The target is the MPN domain-containing protein from Chryseobacterium.

Target sequence: MANTINEIIIIYSREFISDRSFVKNSSDAYRYFFKSWNKETIELFEEFKIILLNNASEILGIYTVSKGGVSSTVVEIKHIMFIALKTNSSSIILAHNHPSGNLKPSSADLKLTERINDACKIMDINLTDHIILGRESYCSFKDDGYL

Starting binder: MIYTYKVKDITIEVEIVSDEENIADAIVKLGKNSTAYLTAYIDENGIIEYDAEVENPDPDVDDDLLDLAALAVLKTAYQRQRAAERELERRRNQ

Structure prediction before any mutation:
Amino acid sequence: MANTINEIIIIYSREFISDRSFVKNSSDAYRYFFKSWNKETIELFEEFKIILLNNASEILGIYTVSKGGVSSTVVEIKHIMFIALKTNSSSIILAHNHPSGNLKPSSADLKLTERINDACKIMDINLTDHIILGRESYCSFKDDGYL
Amino acid sequence: MIYTYKVKDITIEVEIVSDEENIADAIVKLGKNSTAYLTAYIDENGIIEYDAEVENPDPDVDDDLLDLAALAVLKTAYQRQRAAERELERRRNQ
């Protein structure tokens, strides 16, 4: 299966992002996530990704945390925190898609986000947003009051 | 030295017993009455794991809290190692 350490190395490399890129709002986050997303499967499989940011809101990397089945995706919170620790990230943005196209957060989405936020507080990392992606639009947890 | 972390209404107090690059042993006070003797480490795949022996487990000490405790232990150890590196660098520059 995919080597988690190799994926970390790929995401951490600034060669992955040829231009310096900054996230100032949810629209920026959606754009960068969507560019990285597999458009052929966005309506078939759930994926869960993170963007790691420095203090200037510059993207340090984009990492795919989980690729899963149609109805669920396994997210390992300790893995996310390891990546954030080793990259000296100051903040993190989460994203996942719903194959159905429904942009409303599920109760499971809310619980997972709370657990990640609790871990972020331990790590002194700011969880700034969680994006649910659709093909043409998105939900921002921060903008919609879930964070 | 004891490092304190708060998550919601729960306090996690970490005292590092020993540490190396990817592993730390700590005494961790959790909530009111619980003490965990916790080894936190990063395995060959880059995943954080831990072993914990918990004395006087309060009802609030669940797997989620132990996960947070392991993160706190590794963060504390990392900060101590970074501080030691900066001190060594400062001495070399004198």
């Amino acid at each position: 299966m995919a080597n988690t350490i190799n994926e970390i190395i790929i995401i951490y490399s600034r060669e992955f992002i040829s231009d310096r890129s900054f996230v100032k709002n949810s629209s920026d986050a959606y754009r960068y996530f969507f560019k990285s997303w597999n458009k052929e499967t966005i309506e078939l499989f759930e994926e869960f990704k993170i963007i790691l940011l420095n203090n200037a809101s510059e993207i340090l990397g984009i990492y795919t945390v989980s690729k899963g089945g149609v109805s669920s995706t396994v997210v390992e919170i300790k893995h996310i925190m390891f990546i954030a620790l080793k990259t000296n990230s100051s903040s993190i943005i989460l994203a996942h898609n719903h194959p159905s196209g429904n942009l409303k957060p599920s109760s499971a989405d809310l619980k997972l986000t709370e657990r990640i936020n609790d871990a972020c507080k331990i790590m002194d990392i700011n969880l700034t947003d969680h994006i649910i992606l659709g093909r043409e639009s998105y939900c921002s947890f921060k903008d919609d009051g879930y964070l | 030295m004891i490092y304190t972390y708060k998550v919601k209404d729960i306090t996690i107090e970490v005292e590092i017993v020993s540490d190396e690059e990817n592993i730390a042993d700590a005494i961790v006070k959790l909530g009111k009455n619980s003490t965990a003797y916790l080894t936190a480490y990063i395995d060959e795949n880059g995943i954080i794991e831990y072993d914990a022996e918990v004395e006087n487990p309060d009802p609030d000490v669940d797997d989620d809290l132990l996960d947070l405790a392991a993160l706190a232990v590794l963060k504390t150890a990392y900060q101590r190692q970074r501080a030691a590196e900066r001190e060594l660098e400062r001495r070399r520059n004198q």

All structures and outcomes here are computed, not measured: each effect comes from comparing predicted interfaces.

Does E44→L with L71→W enhance binding over the starting design, our first incumbent? The binder's E44, in a loop, only grazes target I5, while L71, on its first helix, nestles against target M81, A119 and M123.

Prediction: No, it greatly reduces binding. The candidate has no reliable placement on the target. Tryptophan's rigid rings may be too bulky for the space leucine fills, though the loop change could also contribute.

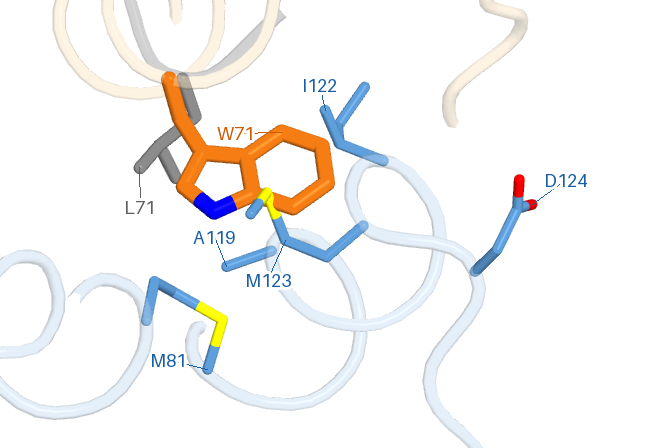
L71→W overlaid near target M81, A119 and M123, with the old side chain gray, the new one orange and target residues blue. In every panel, a dashed line is a polar contact in that particular model; the text goes by what most predictions agree on, which may be fewer bonds.

Does A72→G make this binder stickier? A72 sits on the same helix and just brushes target I122.

Prediction: No, far less sticky. The modelled complex becomes uncertain, which so small a contact hardly explains. Glycine makes helices less stable, so it may weaken the one that presents L71 and its neighbors.

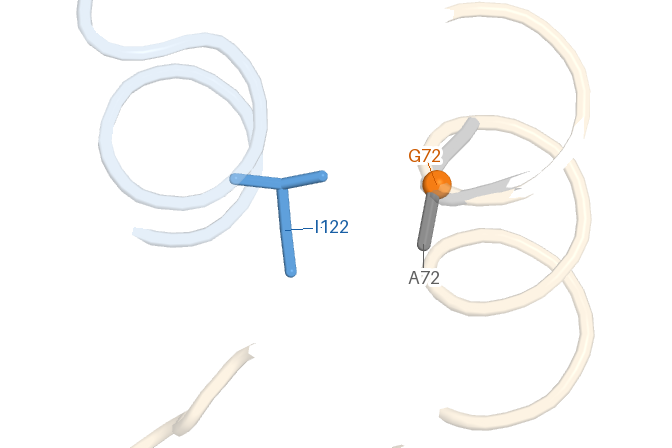
A72→G beside target I122.

Should we consider L71→S a downgrade from the incumbent? This time the binder's leucine against target M81, A119 and M123 changes alone.

Prediction: Yes, a large downgrade. No dependable pose emerges. Serine is short and polar, and probably leaves this greasy hollow unfilled.

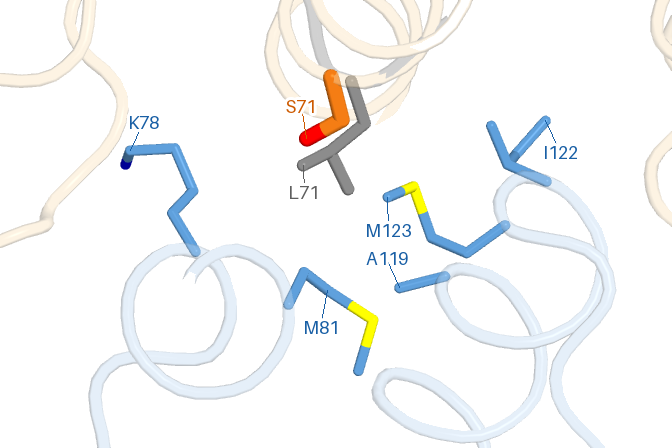
L71→S overlaid near target M81, A119 and M123.

Would swapping the incumbent for L68→E with Y78→I improve our hit? Both are on the binder's first helix, where L68 lies against target D118, A119 and I122, and Y78 rests on target L85.

Prediction: No, a large setback. It is unclear where this candidate would dock. Glutamate puts a negative charge on a largely nonpolar patch beside the target's acidic D118, a plausible cause, though we cannot separate it from the loss of tyrosine.

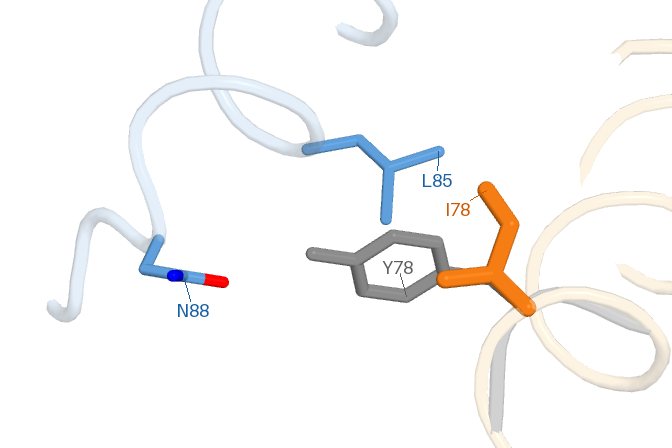
Y78→I overlaid near target L85 and N88.

Does N22→F with R82→Q enhance binding? The binder's loop residue N22 lightly touches target K86, and its helical R82 skims target N88.

Prediction: No, binding is essentially unaltered, and the incumbent stays. Neither new side chain keeps a consistent contact, and the salt bridge from binder D67 to target K78 disappears. These peripheral positions seem to contribute little in this design.

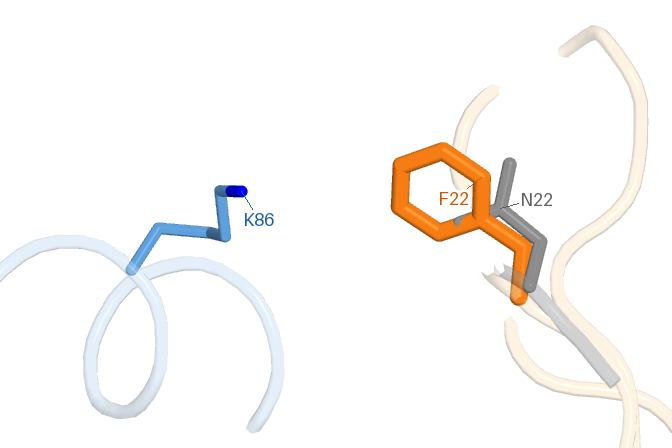
N22→F beside target K86.

Does Y78→T on its own make the binder stickier? The tyrosine's partner, again, is target L85.

Prediction: No, less sticky. Threonine still meets L85, and binder R82 gains contact with target N88 and a hydrogen bond to the L85 backbone. However, binder K8 no longer lies against target E114, nor binder L71 against target M123. A small, partly polar side chain may cover L85 less well and let the helix shift.

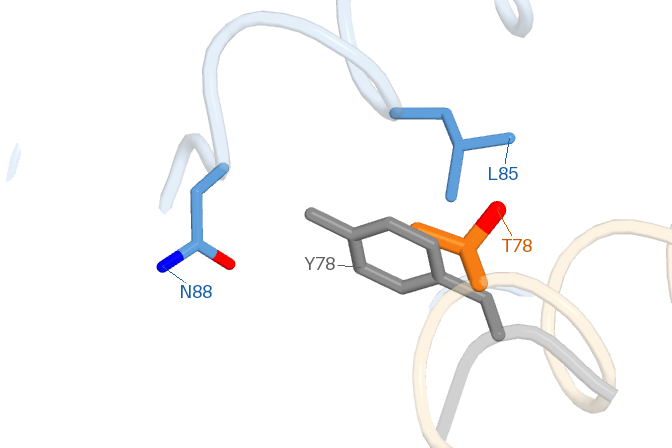
Y78→T beside target L85 and N88.

Is K8→R with L68→E a downgrade? The binder's K8, in a loop, forms salt bridges with target E114 and D118, and its L68 covers target D118, A119 and I122.

Prediction: Yes, a large downgrade. The candidate finds no convincing position. Arginine preserves the positive charge, so suspicion falls on the glutamate, which has now fared badly with two different companions.

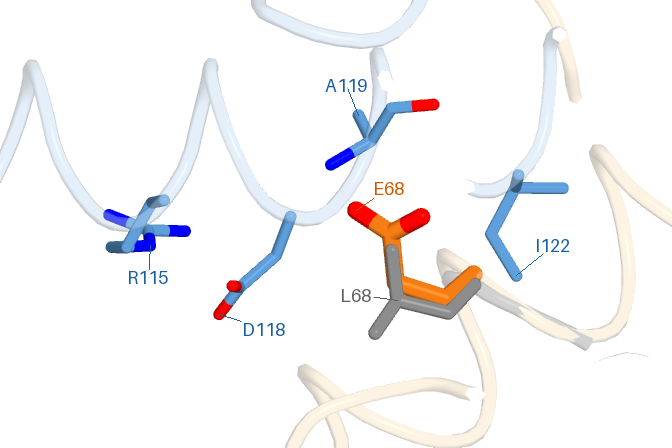
L68→E overlaid near target R115, D118, A119 and I122.

Would I42→L with L71→V improve our hit? I42, on the binder's fourth strand, leans on target F82, and L71 fills the hollow at target M81, A119 and M123.

Prediction: No, a large setback. Both changes stay hydrophobic, yet the docking becomes unreliable. Valine is shorter than leucine and less suited to a helix, while leucine at 42 branches differently from isoleucine. Either could spoil the fit.

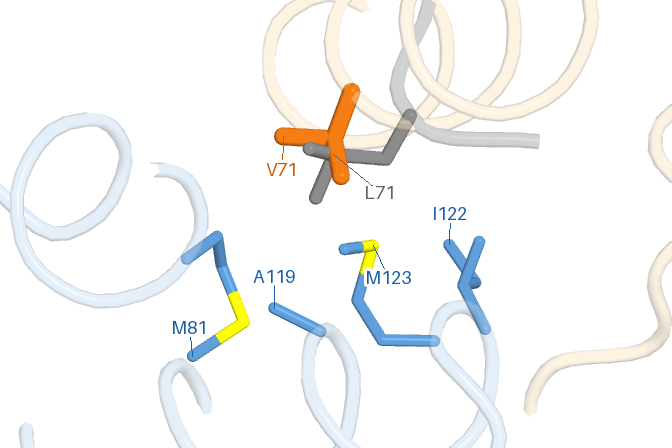
L71→V among target M81, A119, I122 and M123.

Does I48→L with L68→S enhance binding? I48, on the binder's fifth strand, touches target K78 and F82, while L68 sits over target D118, A119 and I122.

Prediction: No, it greatly reduces binding. No trustworthy arrangement of the pair appears. Serine has no charge, so if position 68 is responsible, losing the nonpolar leucine may be enough to do harm. The strand change remains a possible cause too.

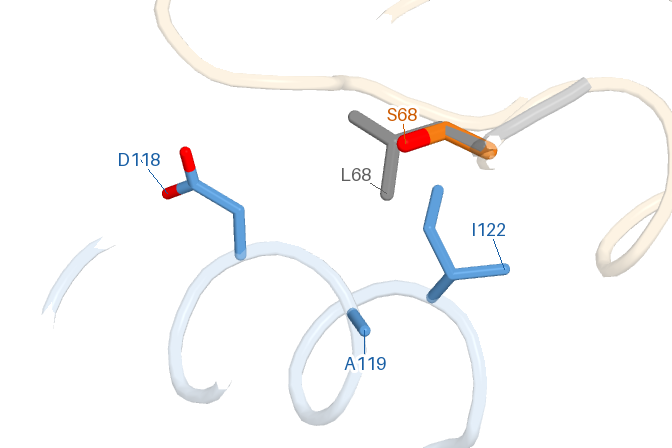
L68→S overlaid near target D118, A119 and I122.

Does V7→K with I42→M make the binder stickier? V7, on its first strand, contacts target D118 and I122, and I42 contacts target F82.

Prediction: No, far less sticky. The binder's placement is again in doubt. Lysine brings charge next to the target's nonpolar I122, and both changes remove side chains that branch near the backbone, a shape that favors strands. We cannot tell which matters more.

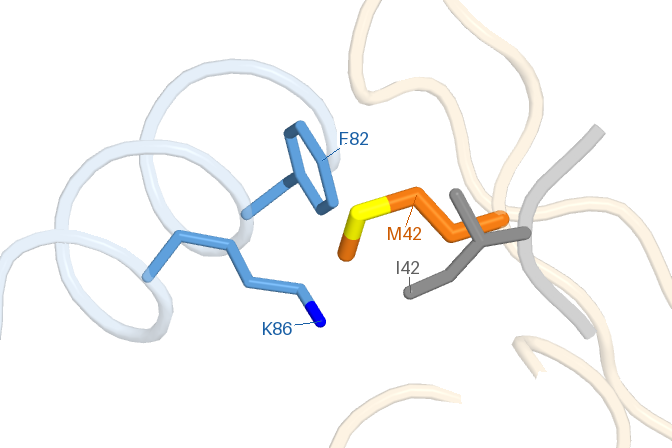
I42→M overlaid near target F82 and K86.

Should L71→M count as a downgrade? Once more we replace the binder's leucine facing target M81, A119 and M123.

Prediction: No, an upgrade, and it becomes the incumbent. Methionine keeps M81 and A119 and reaches target K78, although M123 is no longer a clear contact. Elsewhere, binder N22 hydrogen-bonds to target K86, the backbone of binder G46 hydrogen-bonds to target H79, and binder I47 takes over from I48 against target K78. A long, flexible, nonpolar chain probably suits this hollow, offering reach that serine and valine lack without tryptophan's bulk.

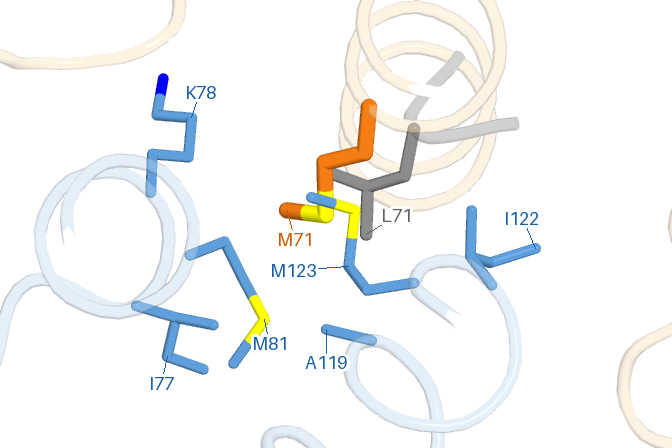
L71→M among target K78, M81, A119 and M123.

Would swapping this incumbent for one that adds G46→L and Y78→V improve our hit? G46, on the binder's fifth strand, offers only its backbone hydrogen bond to target H79. Binder Y78 now lies against target L85 and K86 and hydrogen-bonds to the latter.

Prediction: Yes, an improvement, and both changes are carried forward. L46 retains the backbone bond and adds side-chain contact with H79 and target F82, while V78 holds on to L85. Binder R82 now touches and hydrogen-bonds to target N88, and binder K8 settles against target D118. Leucine plausibly covers ring surfaces that glycine left bare. Valine resembles threonine without the hydroxyl, which may suit L85 better, but neither change is tested alone.

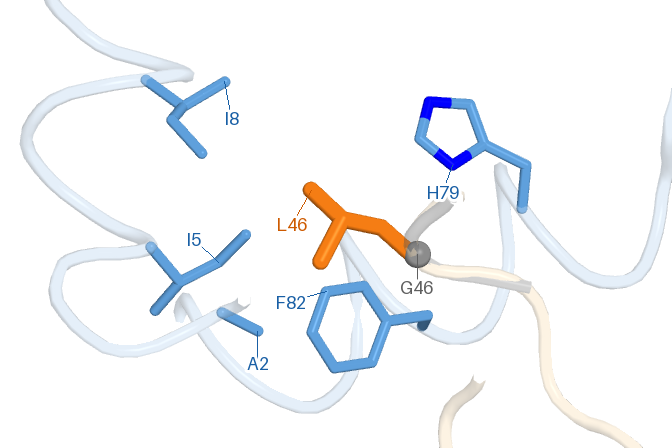
G46→L beside target H79 and F82, with the two designs overlaid.

Does I42→L with D67→L enhance binding? Binder I42 rests on target F82, and D67, on the binder's first helix, lies against target K78 and forms a salt bridge with it.

Prediction: No, it greatly reduces binding. The leucines still touch F82 and K78 respectively, but the salt bridge is gone. So are the backbone bond from binder L46 to target H79, the contact of binder I47 with target E76, and the close packing of binder K8 against target D118. The lost charge pair may matter, yet it also vanished in the N22→F with R82→Q candidate at little cost, so a disturbed strand edge is another likely contributor.

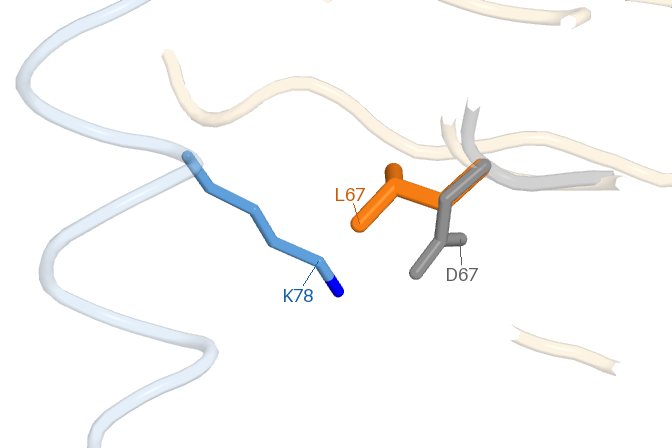
D67→L beside target K78.

Does K8→R with K75→Y make the binder stickier? Its K8 pairs with target E114 and D118. Its K75, on the first helix, lies along target M123 and hydrogen-bonds to that residue's backbone.

Prediction: Yes, stickier, and this candidate becomes the incumbent. R8 keeps the salt bridge to D118 but leaves E114, Y75 stays against M123 without the hydrogen bond, and binder L68 regains contact with D118. An aromatic ring may cover methionine better than lysine does, though the contacts alone do not explain the gain and the credit belongs to the pair. Arginine's acceptance here strengthens the earlier case against L68→E.

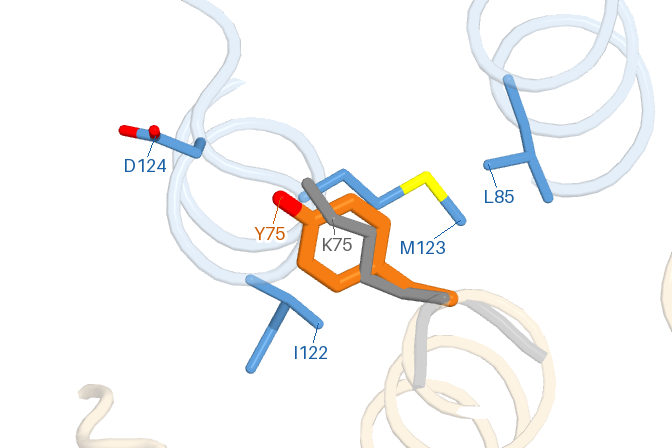
K75→Y near target L85, I122, M123 and D124.

Is I42→L with M71→L a downgrade? Binder I42 sits against target F82, and M71 now spans target K78, M81, A119 and M123.

Prediction: Yes, a large downgrade. L42 keeps F82, and L71 trades K78 for target I122. New contacts appear, including a salt bridge from binder D67 to target R115, but binder L46 loses its bond to target H79, I47 leaves target E76, and R8 packs less closely with target D118. Undoing the helpful methionine probably costs something. The same strand contacts also disappeared in the previous I42→L candidate, which casts suspicion on that change without isolating it.

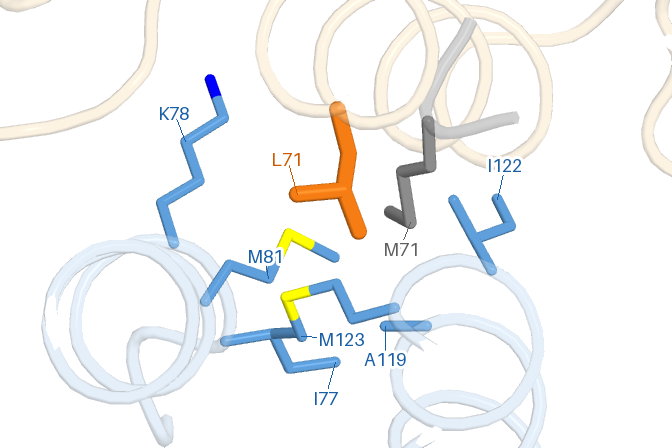
M71→L among target K78, M81, A119, I122 and M123.

The best design overall is therefore the incumbent carrying K8→R, G46→L, L71→M, K75→Y and Y78→V. It is predicted to bind far better than the start, with a confidently modelled interface.

Final binder: MIYTYKVRDITIEVEIVSDEENIADAIVKLGKNSTAYLTAYIDENLIIEYDAEVENPDPDVDDDLLDLAAMAVLYTAVQRQRAAERELERRRNQ

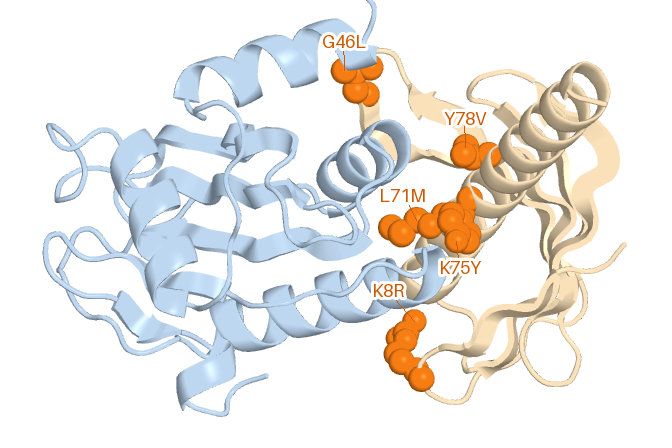
The whole final complex, with the target pale blue, the binder pale orange and the side chains that differ from the start as orange spheres.

What, then, does this target want? The predictions favor a stable binder helix that lays nonpolar side chains across target M81, L85, A119, I122 and M123. Flexible methionine at binder position 71 has the clearest support, along with keeping L68 and A72. Y75 and V78 extend that surface, each accepted as part of a pair, and binder Y5 and V7 help cover target I122.

Alongside the helix, the predictions favor binder I42, L46 and I48 around target F82, with backbone hydrogen bonds from the fifth strand to target K78 and H79. At the rim, the favored design matches charges: binder R8 with target D118, D64 with target R115, and D67 and E49 with target K78.

They weigh against glycine at binder position 72, serine at 71 and threonine at 78, each tested alone. On the weaker evidence of paired changes, they also discourage polar or charged residues at 68, lysine at 7, tryptophan or valine at 71, leucine at 67, and replacing I42, even with another hydrophobic side chain.